The binder covers a surface formed mainly by the strands of an RNA-binding protein from unclassified Betaproteobacteria, together with a neighboring loop and part of a helix. Hydrophobic side chains occupy the middle of this surface, and charged ones line its edges. The binder, a 93-residue minibinder, meets it with its third and fourth helices.

Target sequence: MKSLAGCGDAASLRSAVSELCAEFGRVTRIDILTMAEAEKRRALCFLRLESAAQERRLMSTLGVPRFGEDVLVVVDLAPATACSG

Starting binder sequence: PSKKEREEMLKALVREMKAELVEVADSIKDKDEKYDASADIVLKYTDLAKARGYDILLFYIHQAGSLIIVADKYDLDIEEFMEVVNKKAAARQ

Here is the predicted structure of the unmutated complex.
């Protein structure tokens, strides 16, 4: 299972999430909000797959929660200067 | 107050923020001015959540969910908006 840790920006994260989810289903919607707090950068990913069954398997496998109708994935982003990626 | 009660208070605070954001989106037509006013609201409510000792990650989750809903309703670019928010937040540190 690929880790989302180490992504440095929203574009990298979008690609990583899509690849991670391919085992479960196609991503039909993804919203990524990046938030800066003190020393940490976080991304909140709200995503949907084609079916609720796919979403449940994803949630169970990754241990991530649902928020509303979406699967929520919280990611700590790599610092911008740790690029090479 | 219990953990559940604190979570309900956190959600109520987010609902207040959402109401203010809708009011701004309805009343300000200029995109730059709208984003600027809305970013101030987002940061105000973030400061309130911190001051009240709410679980800040949980607050961000609810806040983000409400922002997505408002952005969808008003056909706004959520990524562009968050850049404004984050820039203003950085300037305040």
């Amino acid at each position: 299972m690929k880790s989302l840790a180490g992504c440095g920006d929203a574009a990298s994260l979008r690609s990583a999430v899509s690849e991670l989810c391919a085992e479960f289903g196609r991503v039909t919607r993804i919203d990524i909000l990046t938030m800066a707090e003190a020393e940490k950068r976080r991304a909140l990913c709200f995503l949907r797959l084609e079916s609720a069954a796919q979403e449940r398997r994803l949630m169970s496998t990754l241990g991530v929660p649902r928020f509303g109708e979406d699967v929520l994935v919280v990611v700590d982003l790599a610092p911008a200067t740790a690029c090479s990626g | 107050p219990s953990k559940k009660e604190r979570e309900e208070m956190l959600k109520a605070l987010v609902r207040e923020m959402k109401a203010e954001l809708v009011e701004v989106a309805d009343s300000i037509k200029d995109k730059d001015e709208k984003y600027d006013a809305s970013a101030d609201i987002v940061l105000k409510y973030t400061d309130l959540a911190k001051a009240r000792g709410y679980d800040i990650l949980l607050f961000y989750i609810h806040q983000a969910g409400s922002l997505i809903i408002v952005a969808d309703k008003y056909d706004l670019d959520i990524e562009e908006f968050m850049e404004v928010v984050n820039k203003k937040a950085a300037a305040r540190q």

All structures here are models, and every stated effect on binding comes from calculation rather than experiment. Each mutant is made from, and compared with, the best design so far, called the parent. Replacements are always in the binder.

The first mutant, A64G, removes a methyl group in helix 3 that rests against target Phe46. Predicted binding is essentially unchanged, and the parent is kept. Gly64 only grazes the target's Leu33 and Phe46, so the methyl seems to contribute little.

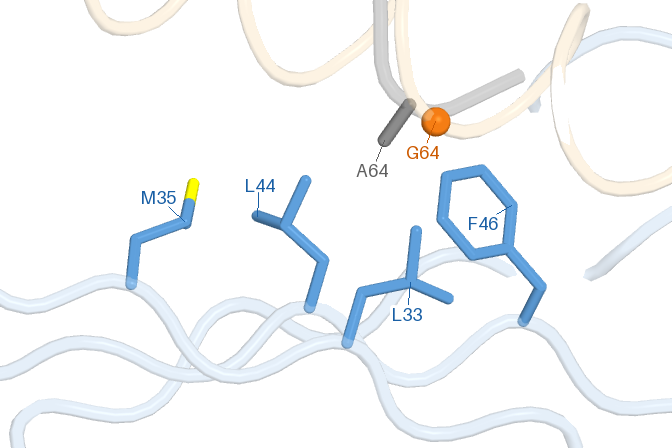
A64G beside target Leu33, Met35 and Phe46, with the old side chain gray, the new one orange and target residues blue. In every panel, a dashed line is a polar contact in that particular model; the text follows the consensus of the predictions, so the two can differ.

The next mutant combines V22I, G65R and K73R. Val22 and Lys73 have no lasting contact with the target, while Gly65, in helix 3, skims its Phe46 and Phe67. The combination is computed to be neutral and is not retained. Arg65 lies against target Phe67 without forming a salt bridge, and the other new residues stay clear of the interface.

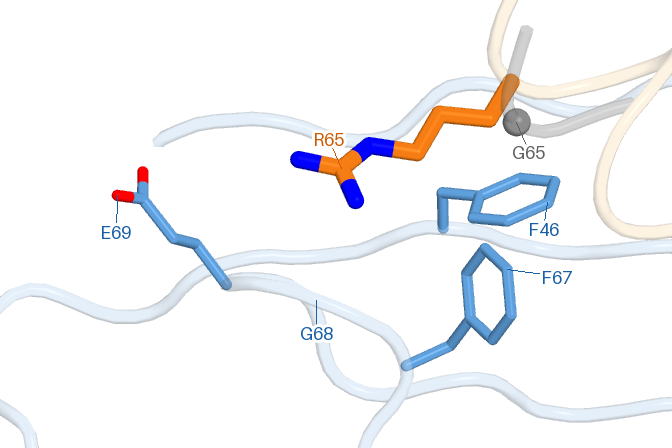
G65R with target Phe46 and Phe67.

Y60L, I78E and E79W are made together. In helix 3, Tyr60 contacts target Met35 and Glu37; in helix 4, Ile78 contacts target Leu33 and Glu79 forms a salt bridge with target Arg14. This mutant is predicted to bind far worse, and the model cannot place it reliably. Putting a charge beside a leucine and removing an ion pair are both plausible causes, but the replacements cannot be separated.

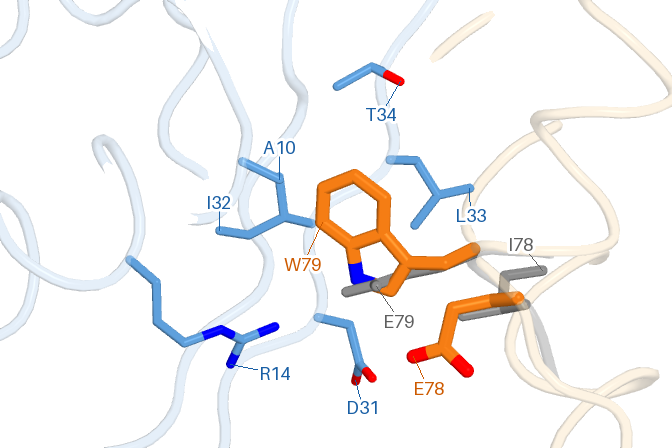
E79W and I78E, overlaid on the parent's pose, near target Arg14 and Leu33.

Another mutant joins E79W to Y60R and H62I, altering the same glutamate and tyrosine along with a histidine that touches target Phe67. It is much less likely to bind, by the model, and no dependable binding arrangement emerges. Suspicion falls on E79W, which it shares with the previous mutant, although the other replacements could contribute.

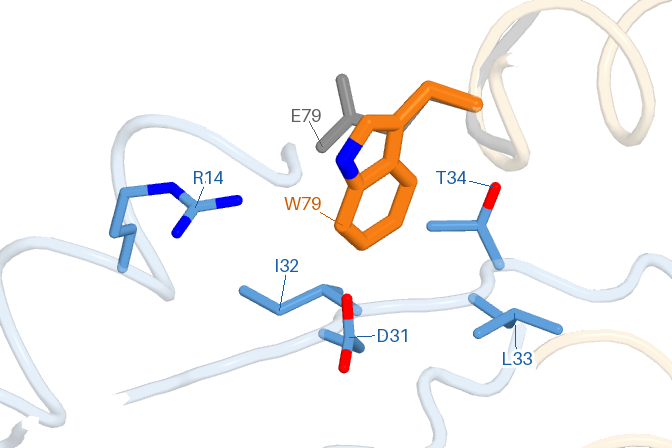
E79W, overlaid on the parent's pose, near target Arg14 and Ile32.

Y60R is then made alone, replacing the ring that lies against target Met35 and Glu37. It is predicted to improve binding, and this mutant becomes the parent. Arg60 keeps the Met35 contact and adds a salt bridge to Glu37. Arginine probably suits the site because its aliphatic stem can lie along methionine while its charged tip meets the carboxylate. The preceding loss therefore points to H62I, E79W or both.

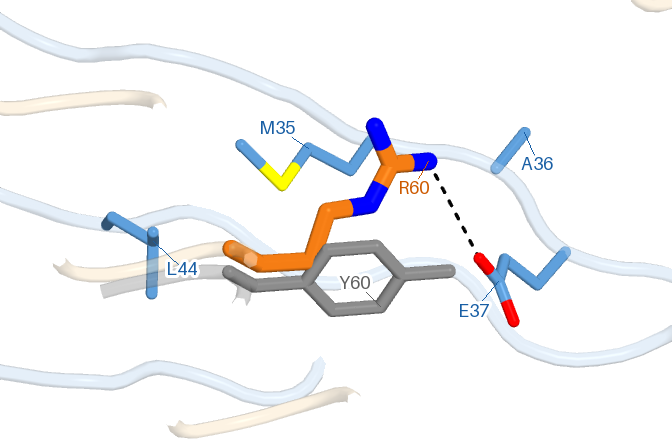
Y60R with target Met35 and Glu37.

I56M, L57F and E79R follow as a group. In this parent, Ile56 brushes target Glu37, Leu57 lightly touches target Arg42, Leu44 and Val74, and Glu79 still pairs with target Arg14. The replacements are predicted to impair binding severely, leaving the binder's position uncertain, and are dropped. Arg79 would set one positive charge against another, a likely liability, though it is not tested alone.

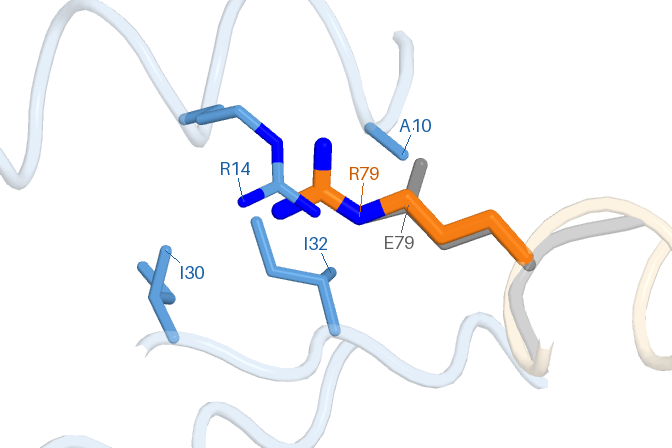
E79R, overlaid on the parent's pose, near target Ala10 and Arg14.

L67V, I68W and I78L alter binder residues that all contact target Leu33, with Ile68 also reaching the target's Asp31 and Phe46. The combination is computed to be highly unfavorable, and it yields no trustworthy model of the complex. Tryptophan may be too large for this closely fitted cluster, and valine is shorter and less suited to a helix than leucine, but neither effect is isolated.

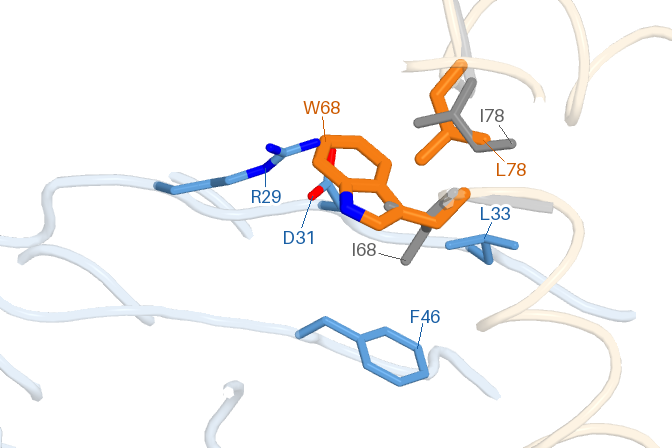
I68W and I78L, overlaid on the parent's pose, with target Asp31, Leu33 and Phe46.

The mutant carrying R60Y, G65R and I78L changes the arginine paired with target Glu37, the glycine near target Phe46 and Phe67, and the isoleucine against target Leu33. The modelled interface deteriorates, so the parent stands. Tyr60 keeps the Met35 contact but offers Glu37 only a hydrogen bond. Leu78 still meets Leu33, and Arg65 contacts Phe67 and forms a salt bridge with target Asp70. Given the result for Y60R alone, losing the charge at position 60 is the likeliest cause.

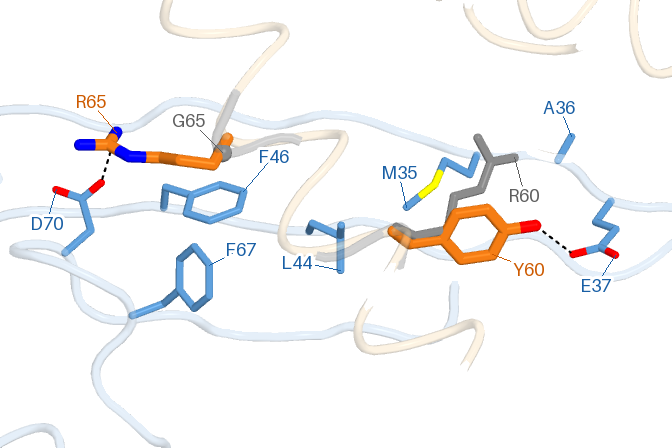
R60Y and G65R with target Met35, Glu37, Phe67 and Asp70.

R60F puts a nonpolar ring in place of the arginine that contacts target Met35 and pairs with Glu37. The mutant is predicted to bind worse and is set aside. Phe60 touches both target residues but cannot form a salt bridge, which supports the view that this position benefits from charge as well as bulk.

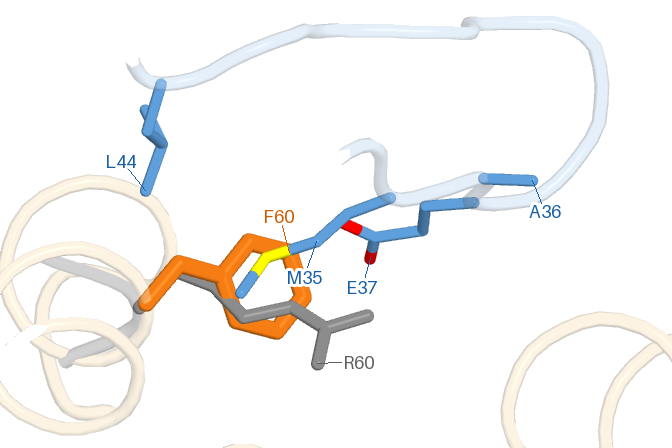
R60F with target Met35 and Glu37.

G65P replaces the glycine that sits at the fringe of target Phe46 and Phe67. The modelled interface neither improves nor deteriorates appreciably, and the parent remains. Pro65 settles against both rings and binder Leu57 gains contact with target Met35, but binder Asp72 loses its salt bridge to target Arg29. These changes may offset one another.

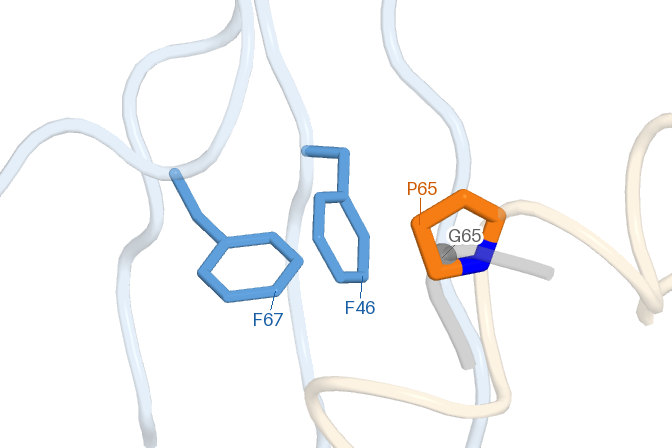
G65P with target Phe46 and Phe67.

E7R, S38L and G65R are introduced together. Glu7, in helix 1, and Ser38, in helix 2, do not engage the target, while Gly65 only just reaches its Phe46 and Phe67. This mutant is more likely to bind, by the model, and becomes the parent with all three replacements. Arg65 lies across both phenylalanines and forms a salt bridge with target Asp70, while a bridge between binder Lys50 and target Glu37 disappears. Arg7 and Leu38 remain away from the target. Arg65 offers the most visible explanation, but it appeared in earlier mutants without a gain, so the credit belongs to the set.

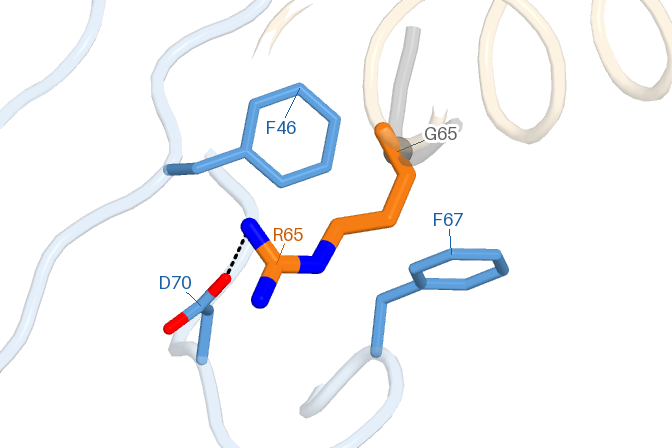
G65R with target Phe46, Phe67 and Asp70.

I56D, L57F and R60F change one end of helix 3. Here Ile56 grazes target Glu37 and Leu57 rests on target Arg42, while Arg60 contacts the target's Met35, hydrogen-bonds to its Ala36 backbone and pairs with Glu37. The mutant is predicted to bind much worse and is discarded. Asp56 makes no sustained contact, Phe57 meets target Arg42, Leu44 and Val74, and Phe60 meets Met35 and Leu44. Binder Arg65 also loses target Phe46 and Asp70. The added nonpolar contact apparently cannot make up for the lost polar interactions.

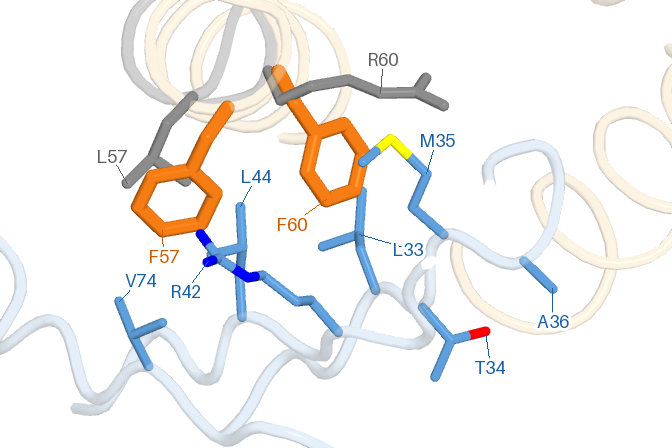
R60F and L57F with target Met35, Arg42, Leu44 and Val74.

E79F, on its own, replaces the helix 4 glutamate that pairs with target Arg14. It is computed to be strongly unfavorable and is not kept. Phe79 finds contacts with target Ala10, Leu13, Ile32 and Thr34, but the salt bridge is gone. Binder Asp72 also loses its bridge to target Arg29, and binder Asn86 its hydrogen bond to the backbone of target Thr34. Together with the tryptophan and arginine mutants, this suggests that the acidic side chain helps hold the binder in position.

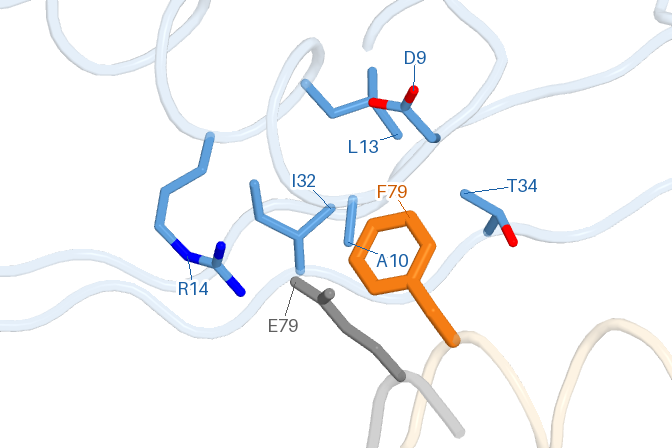
E79F with target Ala10, Leu13, Arg14, Ile32 and Thr34.

V22I, A64G and D75G are combined next. Of the original residues, only Ala64 consistently touches the target, at Leu33 and Phe46; Val22 lies in helix 1 and Asp75 in a loop. No clear change in binding is predicted, and the parent is retained. Gly64 makes glancing contact with target Leu33, Met35 and Phe46, and the other new residues make no regular contact. Again the methyl at position 64 appears dispensable.

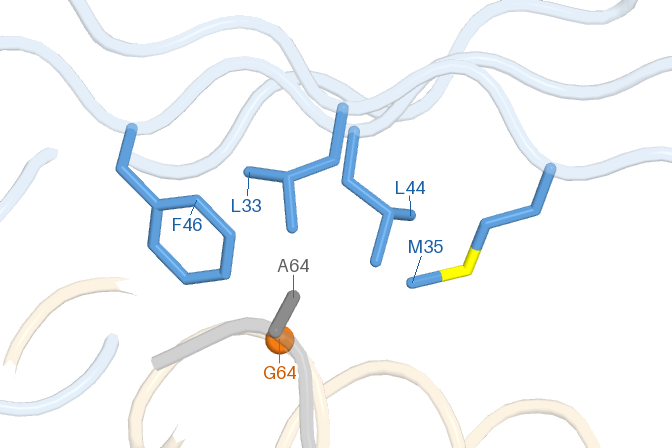
A64G with target Leu33, Met35 and Phe46.

I68H replaces the helix 3 isoleucine that sits against target Asp31, Leu33 and Phe46. The modelled interface deteriorates sharply, and the replacement is rejected. His68 touches the same residues, binder Arg65 loses target Phe46 and Asp70, and binder Lys50 regains its bridge to target Glu37. The contacts alone do not account for so large a loss. A flat, polar imidazole probably fits this mostly hydrophobic site less well than a branched aliphatic chain.

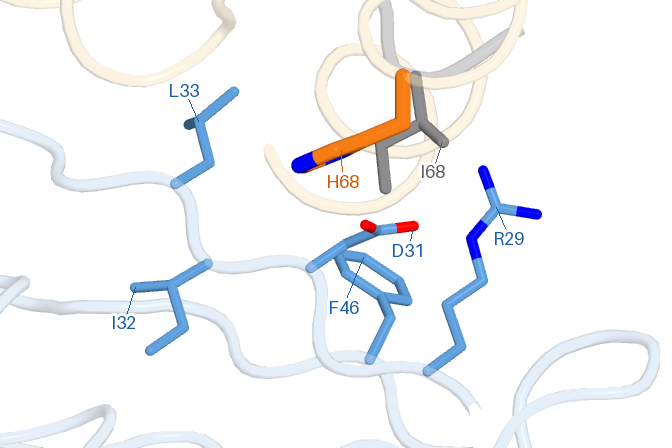
I68H with target Asp31, Leu33 and Phe46.

K34R exchanges one basic residue for another in helix 2, where the lysine has no persistent target contact. It is predicted to leave binding about the same, and the parent stays. Arg34 likewise remains off the interface. Binder Arg65 loses target Phe46 and Asp70 here too, at no evident cost, which cautions against giving those contacts much weight.

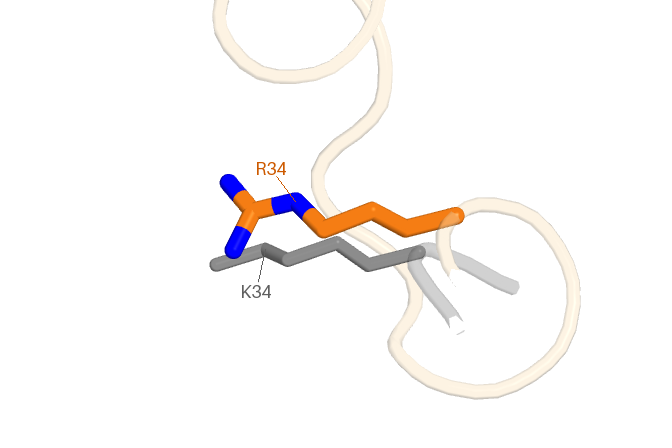
K34R, with no target residue close enough to be drawn.

The best design overall carries E7R, S38L, Y60R and G65R. It is predicted to bind far better than the starting binder, and its interface is modelled with confidence.

Final binder sequence: PSKKERREMLKALVREMKAELVEVADSIKDKDEKYDALADIVLKYTDLAKARGYDILLFRIHQARSLIIVADKYDLDIEEFMEVVNKKAAARQ

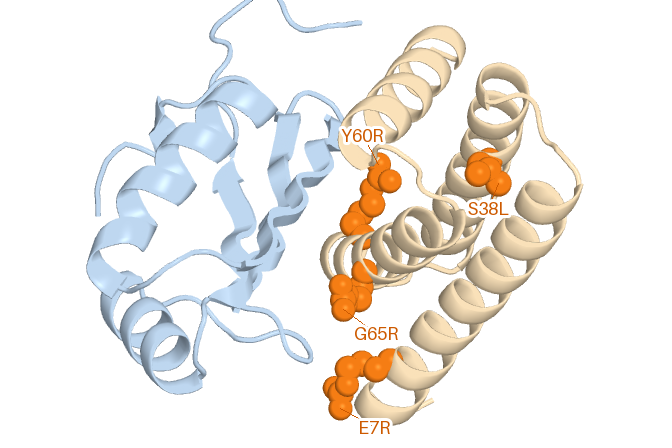
The final complex, with the target pale blue, the binder pale orange and side chains that differ from the start shown as orange spheres.

On this target, the predictions favor a hydrophobic center bordered by complementary charges. Binder Leu67, Ile68, Ile78 and Met82 gather around target Leu33, with Ile68 also meeting Phe46, while binder Ile61 and His62 cover target Phe67. Within this group, the clearest evidence is for aliphatic isoleucine at position 68. At the edges, the predictions favor arginine at binder position 60, facing target Met35 and Glu37, and glutamate at 79, facing target Arg14. Arginine at 65 fits beside the target's phenylalanines and Asp70, although its individual benefit is unproven, and position 64 accepts alanine or glycine. Binder Asp72 and Asn86 add polar links to target Arg29 and the Thr34 backbone, but neither is tested directly.

The predictions disfavor trading the charge at 60 or 79 for an aromatic ring, even one that makes new contacts, and they disfavor histidine at 68. Tryptophan at 68 and a positive charge at 79 also look best avoided, though both appear only alongside other replacements.